Q: The target is Protein groES: MAKRLIPLLDRVLVEKIVAPTKSVGGIILPESAVSKINEAKVLAVGPGRRAAQNGDLIPMGVKVGDSVLLPDYGGQKVDLGDKDKELFLYSDQEILGVVESN

The starting minibinder is: SRREFLRGLVRTLDLMIDVLEKYLEGNEKEAERIFKRAERLYKKGPQSPRLNFYFEIVSVVYKYYKKGKKVSKKNIENALKYVKEWYEKLKALQ

A: All structures and effects on binding here are computed, so they are plausible estimates rather than measurements.

Q: What does p.Arg50Ala do in the binder's helix 3?

A: Predicted affinity stays about level, and the parent is kept. Arginine forms a salt bridge with target Asp72 and rests against target Ile37, which alanine only grazes. The bridge seems dispensable in this design.

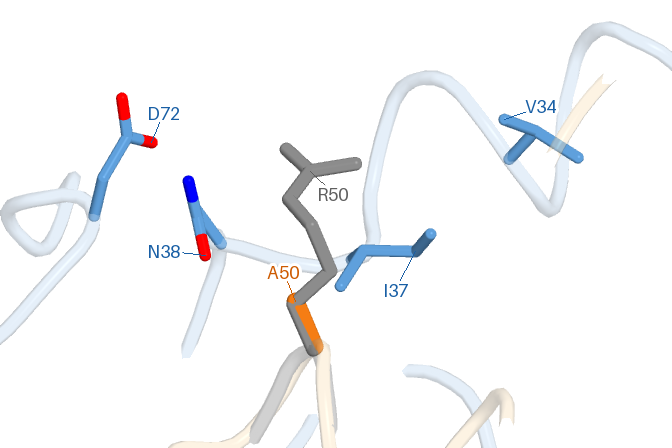
The p.Arg50Ala change, old side chain gray and new orange, with target Ile37 and Asp72 in blue. These views use one predicted model apiece and draw its polar contacts as dashes; the discussion ignores those that don't recur across predictions.

Q: And p.Asn75Val, in helix 4?

A: It ties with the parent and is set aside. Valine keeps asparagine's contact with target Ile27 and adds the neighbouring Ile28, but the extra nonpolar contact brings no evident benefit.

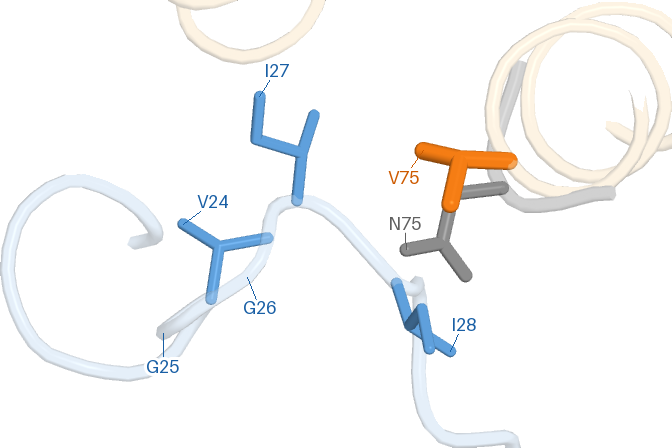
The p.Asn75Val change beside target Ile27 and Ile28.

Q: How does p.Gln47Phe+p.Tyr54Thr+p.Asn78Trp fare?

A: This variant is a poorer predicted binder, with no reliable placement on the target. In the parent, Gln47 touches target Lys77, Tyr54 touches target Ile37, and Asn78 hydrogen-bonds to the backbone of target Leu29. Disturbing any of these could be responsible.

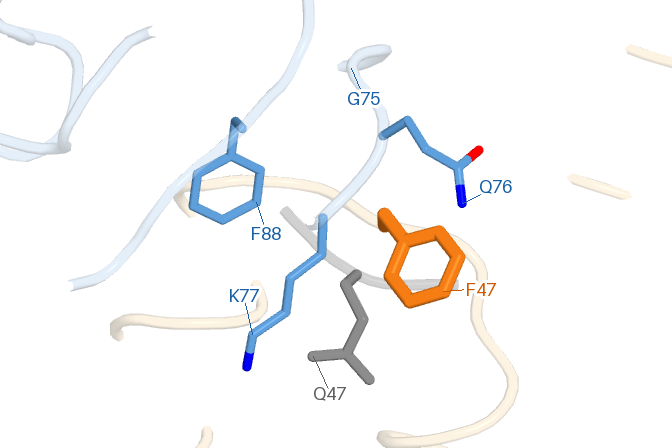
The p.Gln47Phe change near target Lys77 and Phe88.

Q: What about p.Asn75His?

A: By the score it is about equal, so Asn75 stays. Histidine still touches target Ile27 and adds a hydrogen bond to its backbone, apparently to little effect.

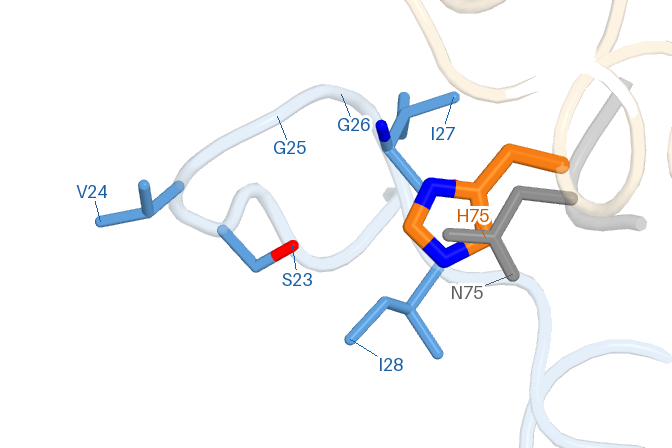
The p.Asn75His change with target Gly25 and Ile27.

Q: What comes of p.Gln47Glu+p.Glu56Ile+p.Tyr82Arg?

A: Predicted affinity decreases, and the binding arrangement becomes uncertain. The parent's Tyr82 lies against target Leu29 and Val34, a nonpolar patch that may suit arginine poorly. The other changes alter the residues meeting target Lys77 and Pro20, so the cause is unresolved.

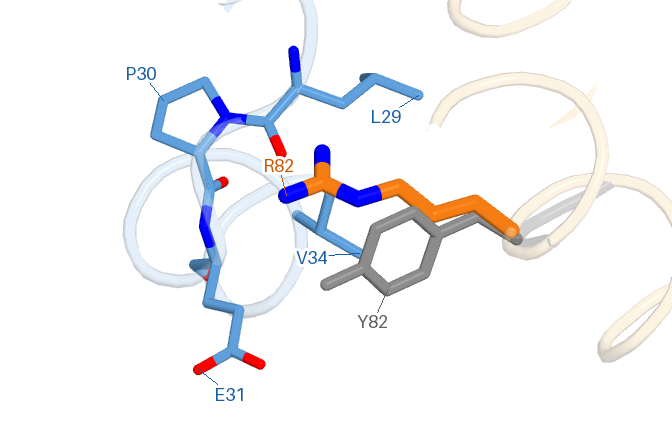
The p.Tyr82Arg change, overlaid on the parent's pose, near target Leu29 and Val34.

Q: Does p.Glu56Lys, a charge reversal in helix 3, matter?

A: Expected binding is much the same, and the parent stands. Glutamate sits near the like-charged target Glu86, with which lysine forms a salt bridge. Losing the contact with target Pro20 may offset that gain.

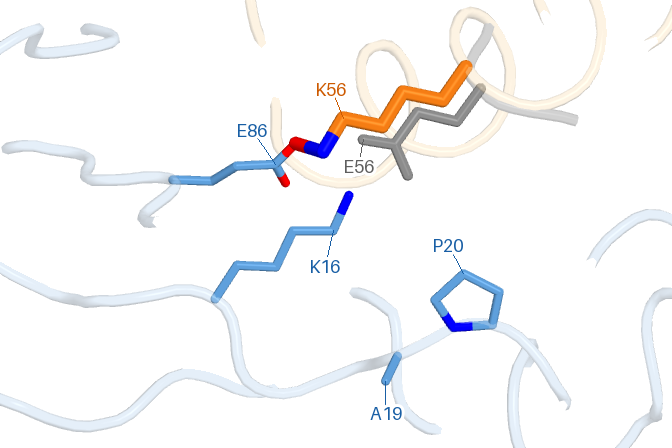
The p.Glu56Lys change with target Pro20 and Glu86.

Q: And p.Phe5Gln+p.Leu6Ile+p.Tyr64Lys?

A: It is superior by the score and becomes the parent. In helix 1, Gln5 gives up phenylalanine's contact with target Tyr73, but its amide hydrogen-bonds to the backbone of target Gly74. Ile6 touches target Tyr73 just as leucine does, and binder position 64 hardly reaches the target either way. This variant alone cannot apportion the credit.

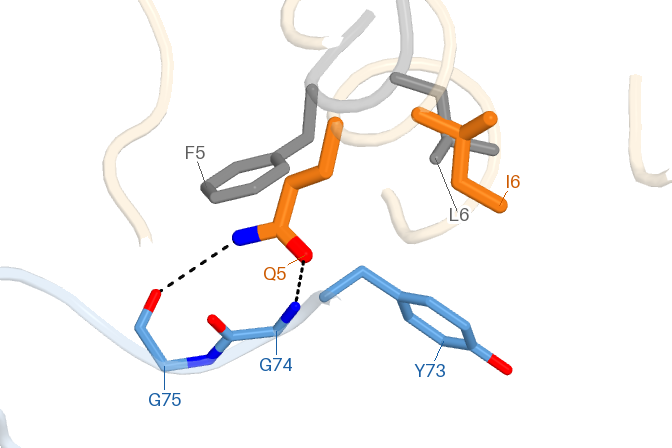
The p.Phe5Gln+p.Leu6Ile changes beside target Tyr73 and Gly74.

Q: What does p.Trp86Leu do in helix 4?

A: Predicted affinity increases, and the change is carried forward. Leucine loses tryptophan's hydrogen bond to target Asp72 but still touches it, while binder Arg50 gains a bond to the backbone of target Val34. The smaller side chain may let its neighbours settle more favorably.

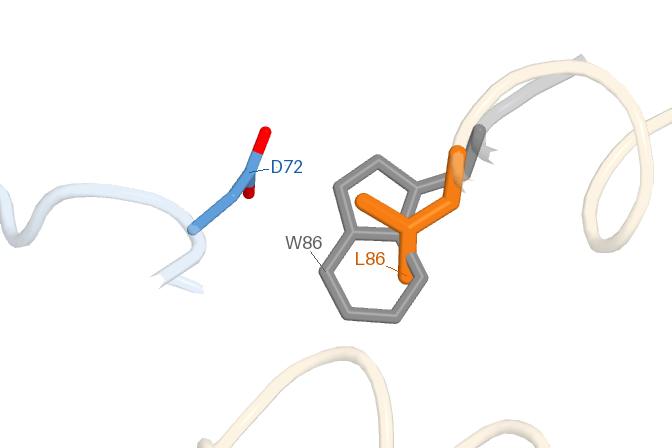
The p.Trp86Leu change next to target Asp72.

Q: How about p.Phe53Tyr, in helix 3?

A: This is a better predicted binder and the new parent. The ring keeps its contacts with target Lys16, Ala19, Pro20, Leu29 and Ile37, and adds Val18. No new hydrogen bond appears, so the hydroxyl may help simply by filling out this mostly nonpolar site.

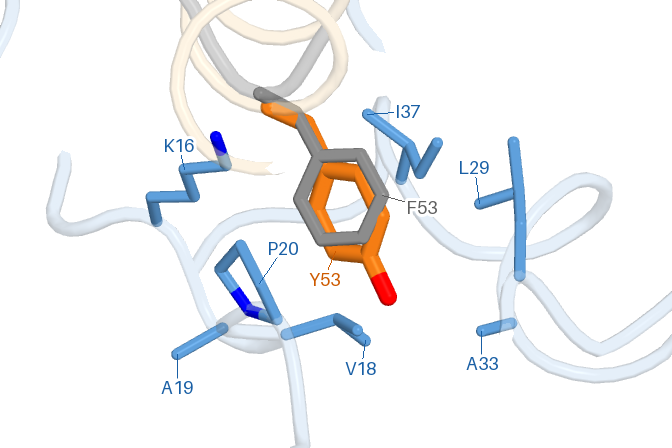
The p.Phe53Tyr change among target Val18, Pro20, Leu29 and Ile37.

Q: What happens with p.Ser48Thr+p.Val60Met+p.Leu93Arg?

A: The variant is expected to be a stronger binder, and all three changes are kept. Where valine touches only target Ile27, the longer Met60 also reaches target Pro20 and Lys22. Arg93 preserves the contact with target Tyr73 and adds a hydrogen bond, whereas Thr48 loses serine's bond to the backbone of target Asp72. The gains presumably outweigh that loss.

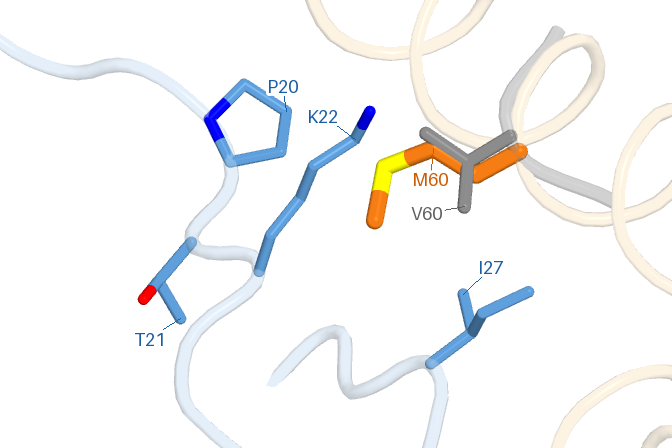
The p.Val60Met change with target Pro20, Lys22 and Ile27.

Q: And the reversion p.Gln5Phe?

A: It is inferior by the score. Phenylalanine regains target Tyr73 but cannot make glutamine's hydrogen bonds to the backbone of target Gly74 and Gly75. This suggests that the glycine stretch prefers a polar partner.

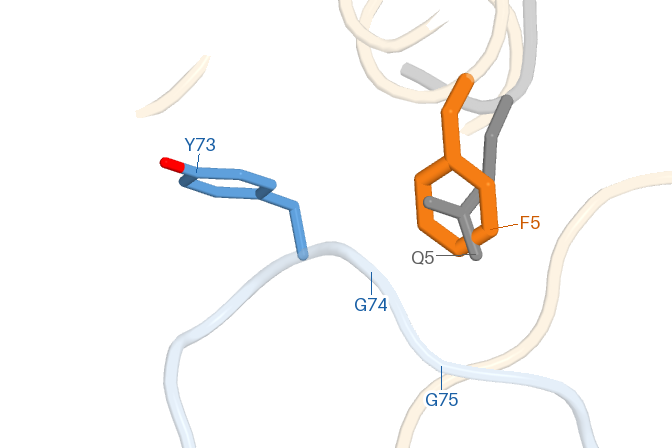
The p.Gln5Phe change beside target Tyr73, Gly74 and Gly75.

Q: What about p.Lys64His+p.Tyr82Ile+p.Leu86Ile?

A: Predicted affinity decreases sharply. Ile82 retains target Leu29 but loses target Val34, and binder Arg50 and Asn78 lose their hydrogen bonds to the target backbone. His64 stays peripheral, and Ile86 still touches target Asp72. Two beta-branched residues may reseat helix 4, though neither is tested alone.

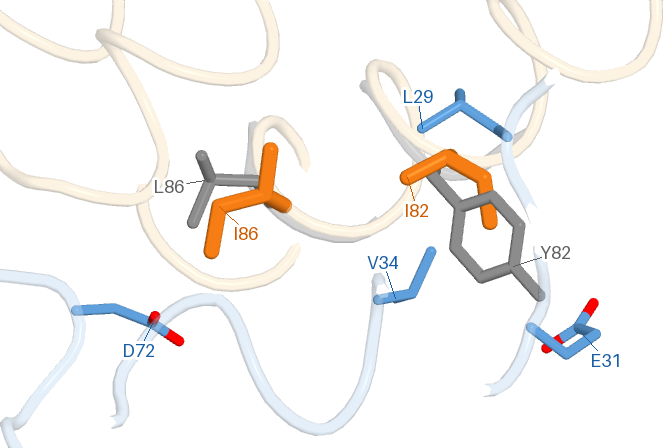
The p.Tyr82Ile+p.Leu86Ile changes with target Leu29, Val34 and Asp72.

Q: How does p.Arg50Glu fare?

A: It is a far poorer predicted binder. Glutamate hydrogen-bonds to target Asn38 but forfeits the salt bridge to target Asp72 and the backbone bond to target Val34. Since alanine is tolerated in the starting design, repulsion from Asp72 may matter more than the missing bridge, although the parents differ.

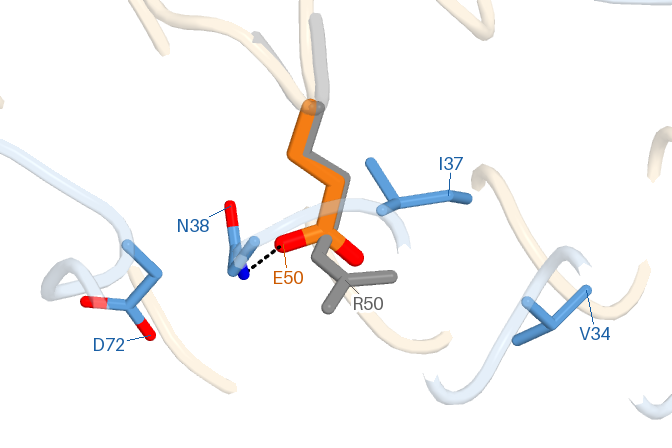
The p.Arg50Glu change near target Val34, Asn38 and Asp72.

Q: What does p.Gln5Phe+p.Tyr53Leu+p.Leu90Val give?

A: A much weaker binder is expected. Of tyrosine's broad site, Leu53 reaches only target Leu29 and Ile37, and shortening Leu90 in helix 4 removes its contact with target Tyr73. These losses probably compound the cost of p.Gln5Phe.

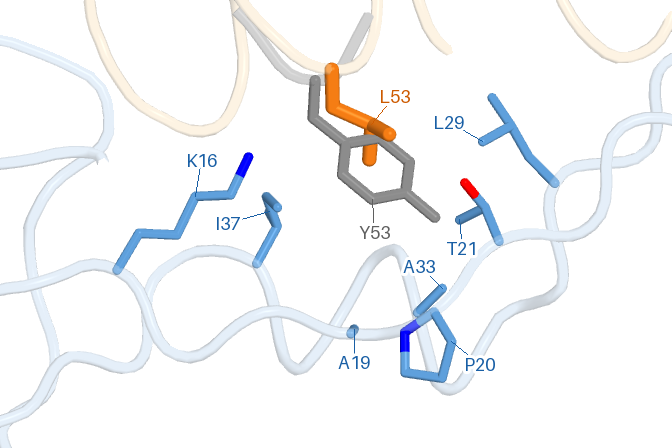
The p.Tyr53Leu change among target Pro20, Leu29 and Ile37.

Q: And p.Arg93Ile, near the binder's C terminus?

A: Predicted affinity hardly moves, so Arg93 stays. Isoleucine loses the hydrogen bond to target Tyr73 but still leans on that residue, which seems sufficient.

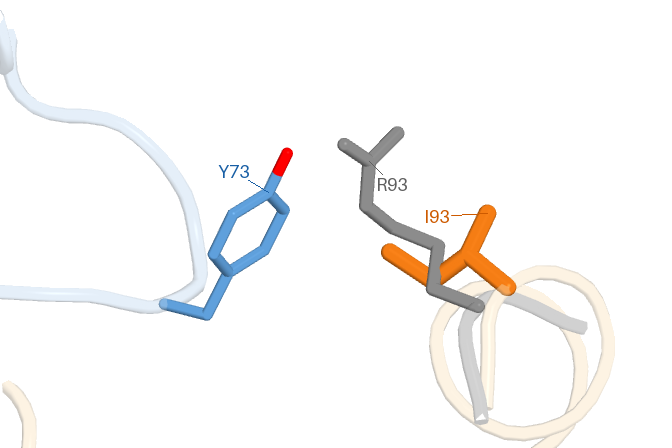
The p.Arg93Ile change beside target Tyr73.

Q: What comes of p.Arg50Tyr+p.Tyr53Trp+p.Leu90Val?

A: By the score it is far inferior, and no dependable pose emerges. Bulky rings replacing Arg50 and Tyr53 might crowd each other around target Ile37, but there are no modelled contacts to confirm this or exclude Val90.

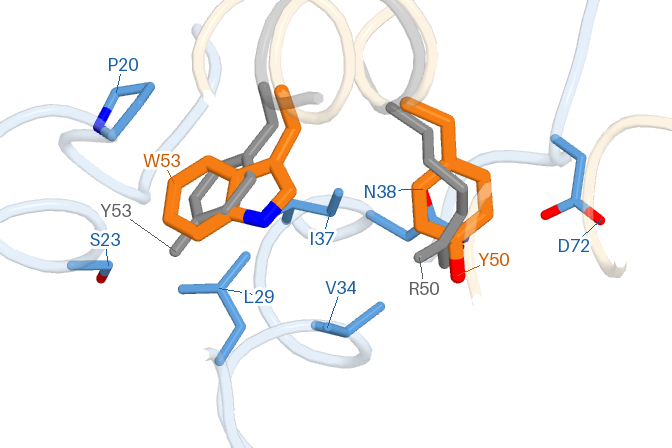
The p.Arg50Tyr+p.Tyr53Trp changes with target Pro20, Ile37 and Asp72.

Q: What about p.Arg93Leu?

A: It is a comparable predicted binder, and the parent is retained. Like isoleucine, leucine touches target Tyr73 without arginine's hydrogen bond. The earlier joint gain therefore probably comes from Met60, Thr48 or both.

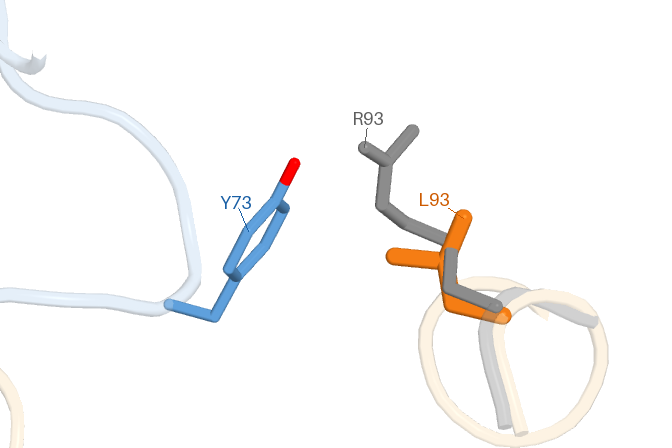
The p.Arg93Leu change next to target Tyr73.

Q: How does p.Arg2Leu+p.Tyr53Met+p.Lys64Gln do?

A: It is expected to bind more weakly. Leu2, in helix 1, cannot keep arginine's salt bridge to target Glu94, and Met53 loses tyrosine's contacts with target Lys16 and Leu29. Either could matter, while Gln64 remains at the fringe.

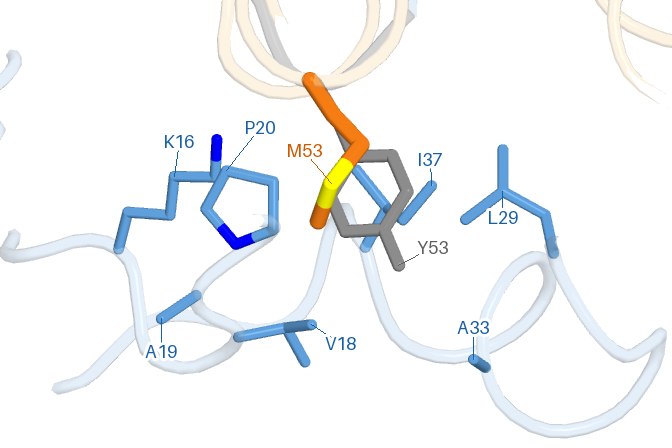
The p.Tyr53Met change among target Lys16, Pro20 and Leu29.

Q: And p.Glu56Asp+p.Ile57Leu+p.Lys64Leu?

A: Predicted affinity decreases. Asp56 brings its negative charge close to target Glu86, which loses a hydrogen bond from binder Asn52. Leu57 trades target Pro20 for Leu29, and Leu64 makes only glancing contact. Repulsion and shifted packing are both plausible causes.

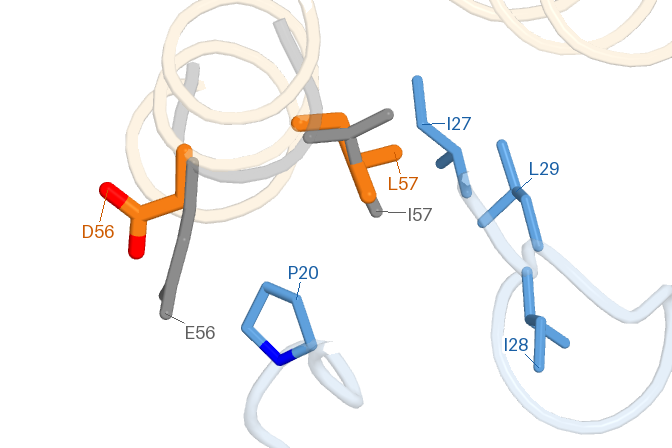
The p.Glu56Asp+p.Ile57Leu changes near target Pro20, Ile27 and Leu29.

Q: Which design is best overall?

A: The current parent, a far better predicted binder than the start, with a confidently modelled interface. It carries p.Phe5Gln+p.Leu6Ile+p.Ser48Thr+p.Phe53Tyr+p.Val60Met+p.Tyr64Lys+p.Trp86Leu+p.Leu93Arg.

Its sequence is: SRREQIRGLVRTLDLMIDVLEKYLEGNEKEAERIFKRAERLYKKGPQTPRLNYYFEIVSMVYKKYKKGKKVSKKNIENALKYVKELYEKLKARQ

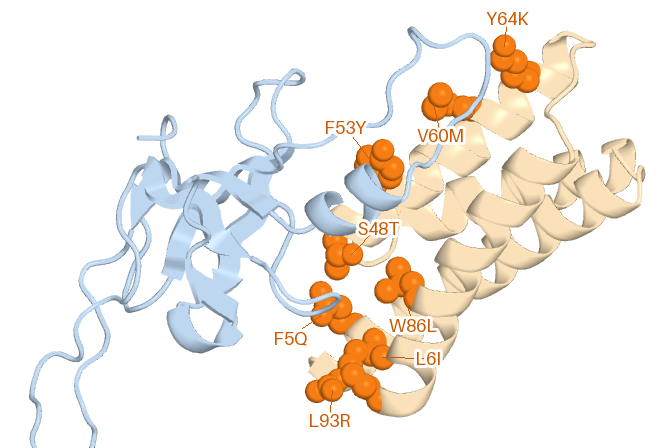
The final complex, target pale blue and binder pale orange, with side chains that differ from the start as orange spheres.

Q: What does this target want from a binder?

A: The predictions favor broad coverage of the nonpolar surface around target Pro20, Ile27, Leu29 and Ile37. On the binder, that means tyrosine at 53, probably supported by methionine at 60 and tyrosine at 82. Along target Asp72 to Gly75, they favor a binder with a backbone-bonding glutamine at 5, leucine rather than tryptophan at 86, and arginine over glutamate at 50. Binder positions 75 and 93 tolerate both polar and nonpolar side chains.

They argue against phenylalanine at 5 and negative charge at 50. Shrinking binder residues 53, 82 or 90 also looks risky, though that evidence comes only from combined changes. An extra hydrogen bond or salt bridge does not by itself ensure higher predicted affinity.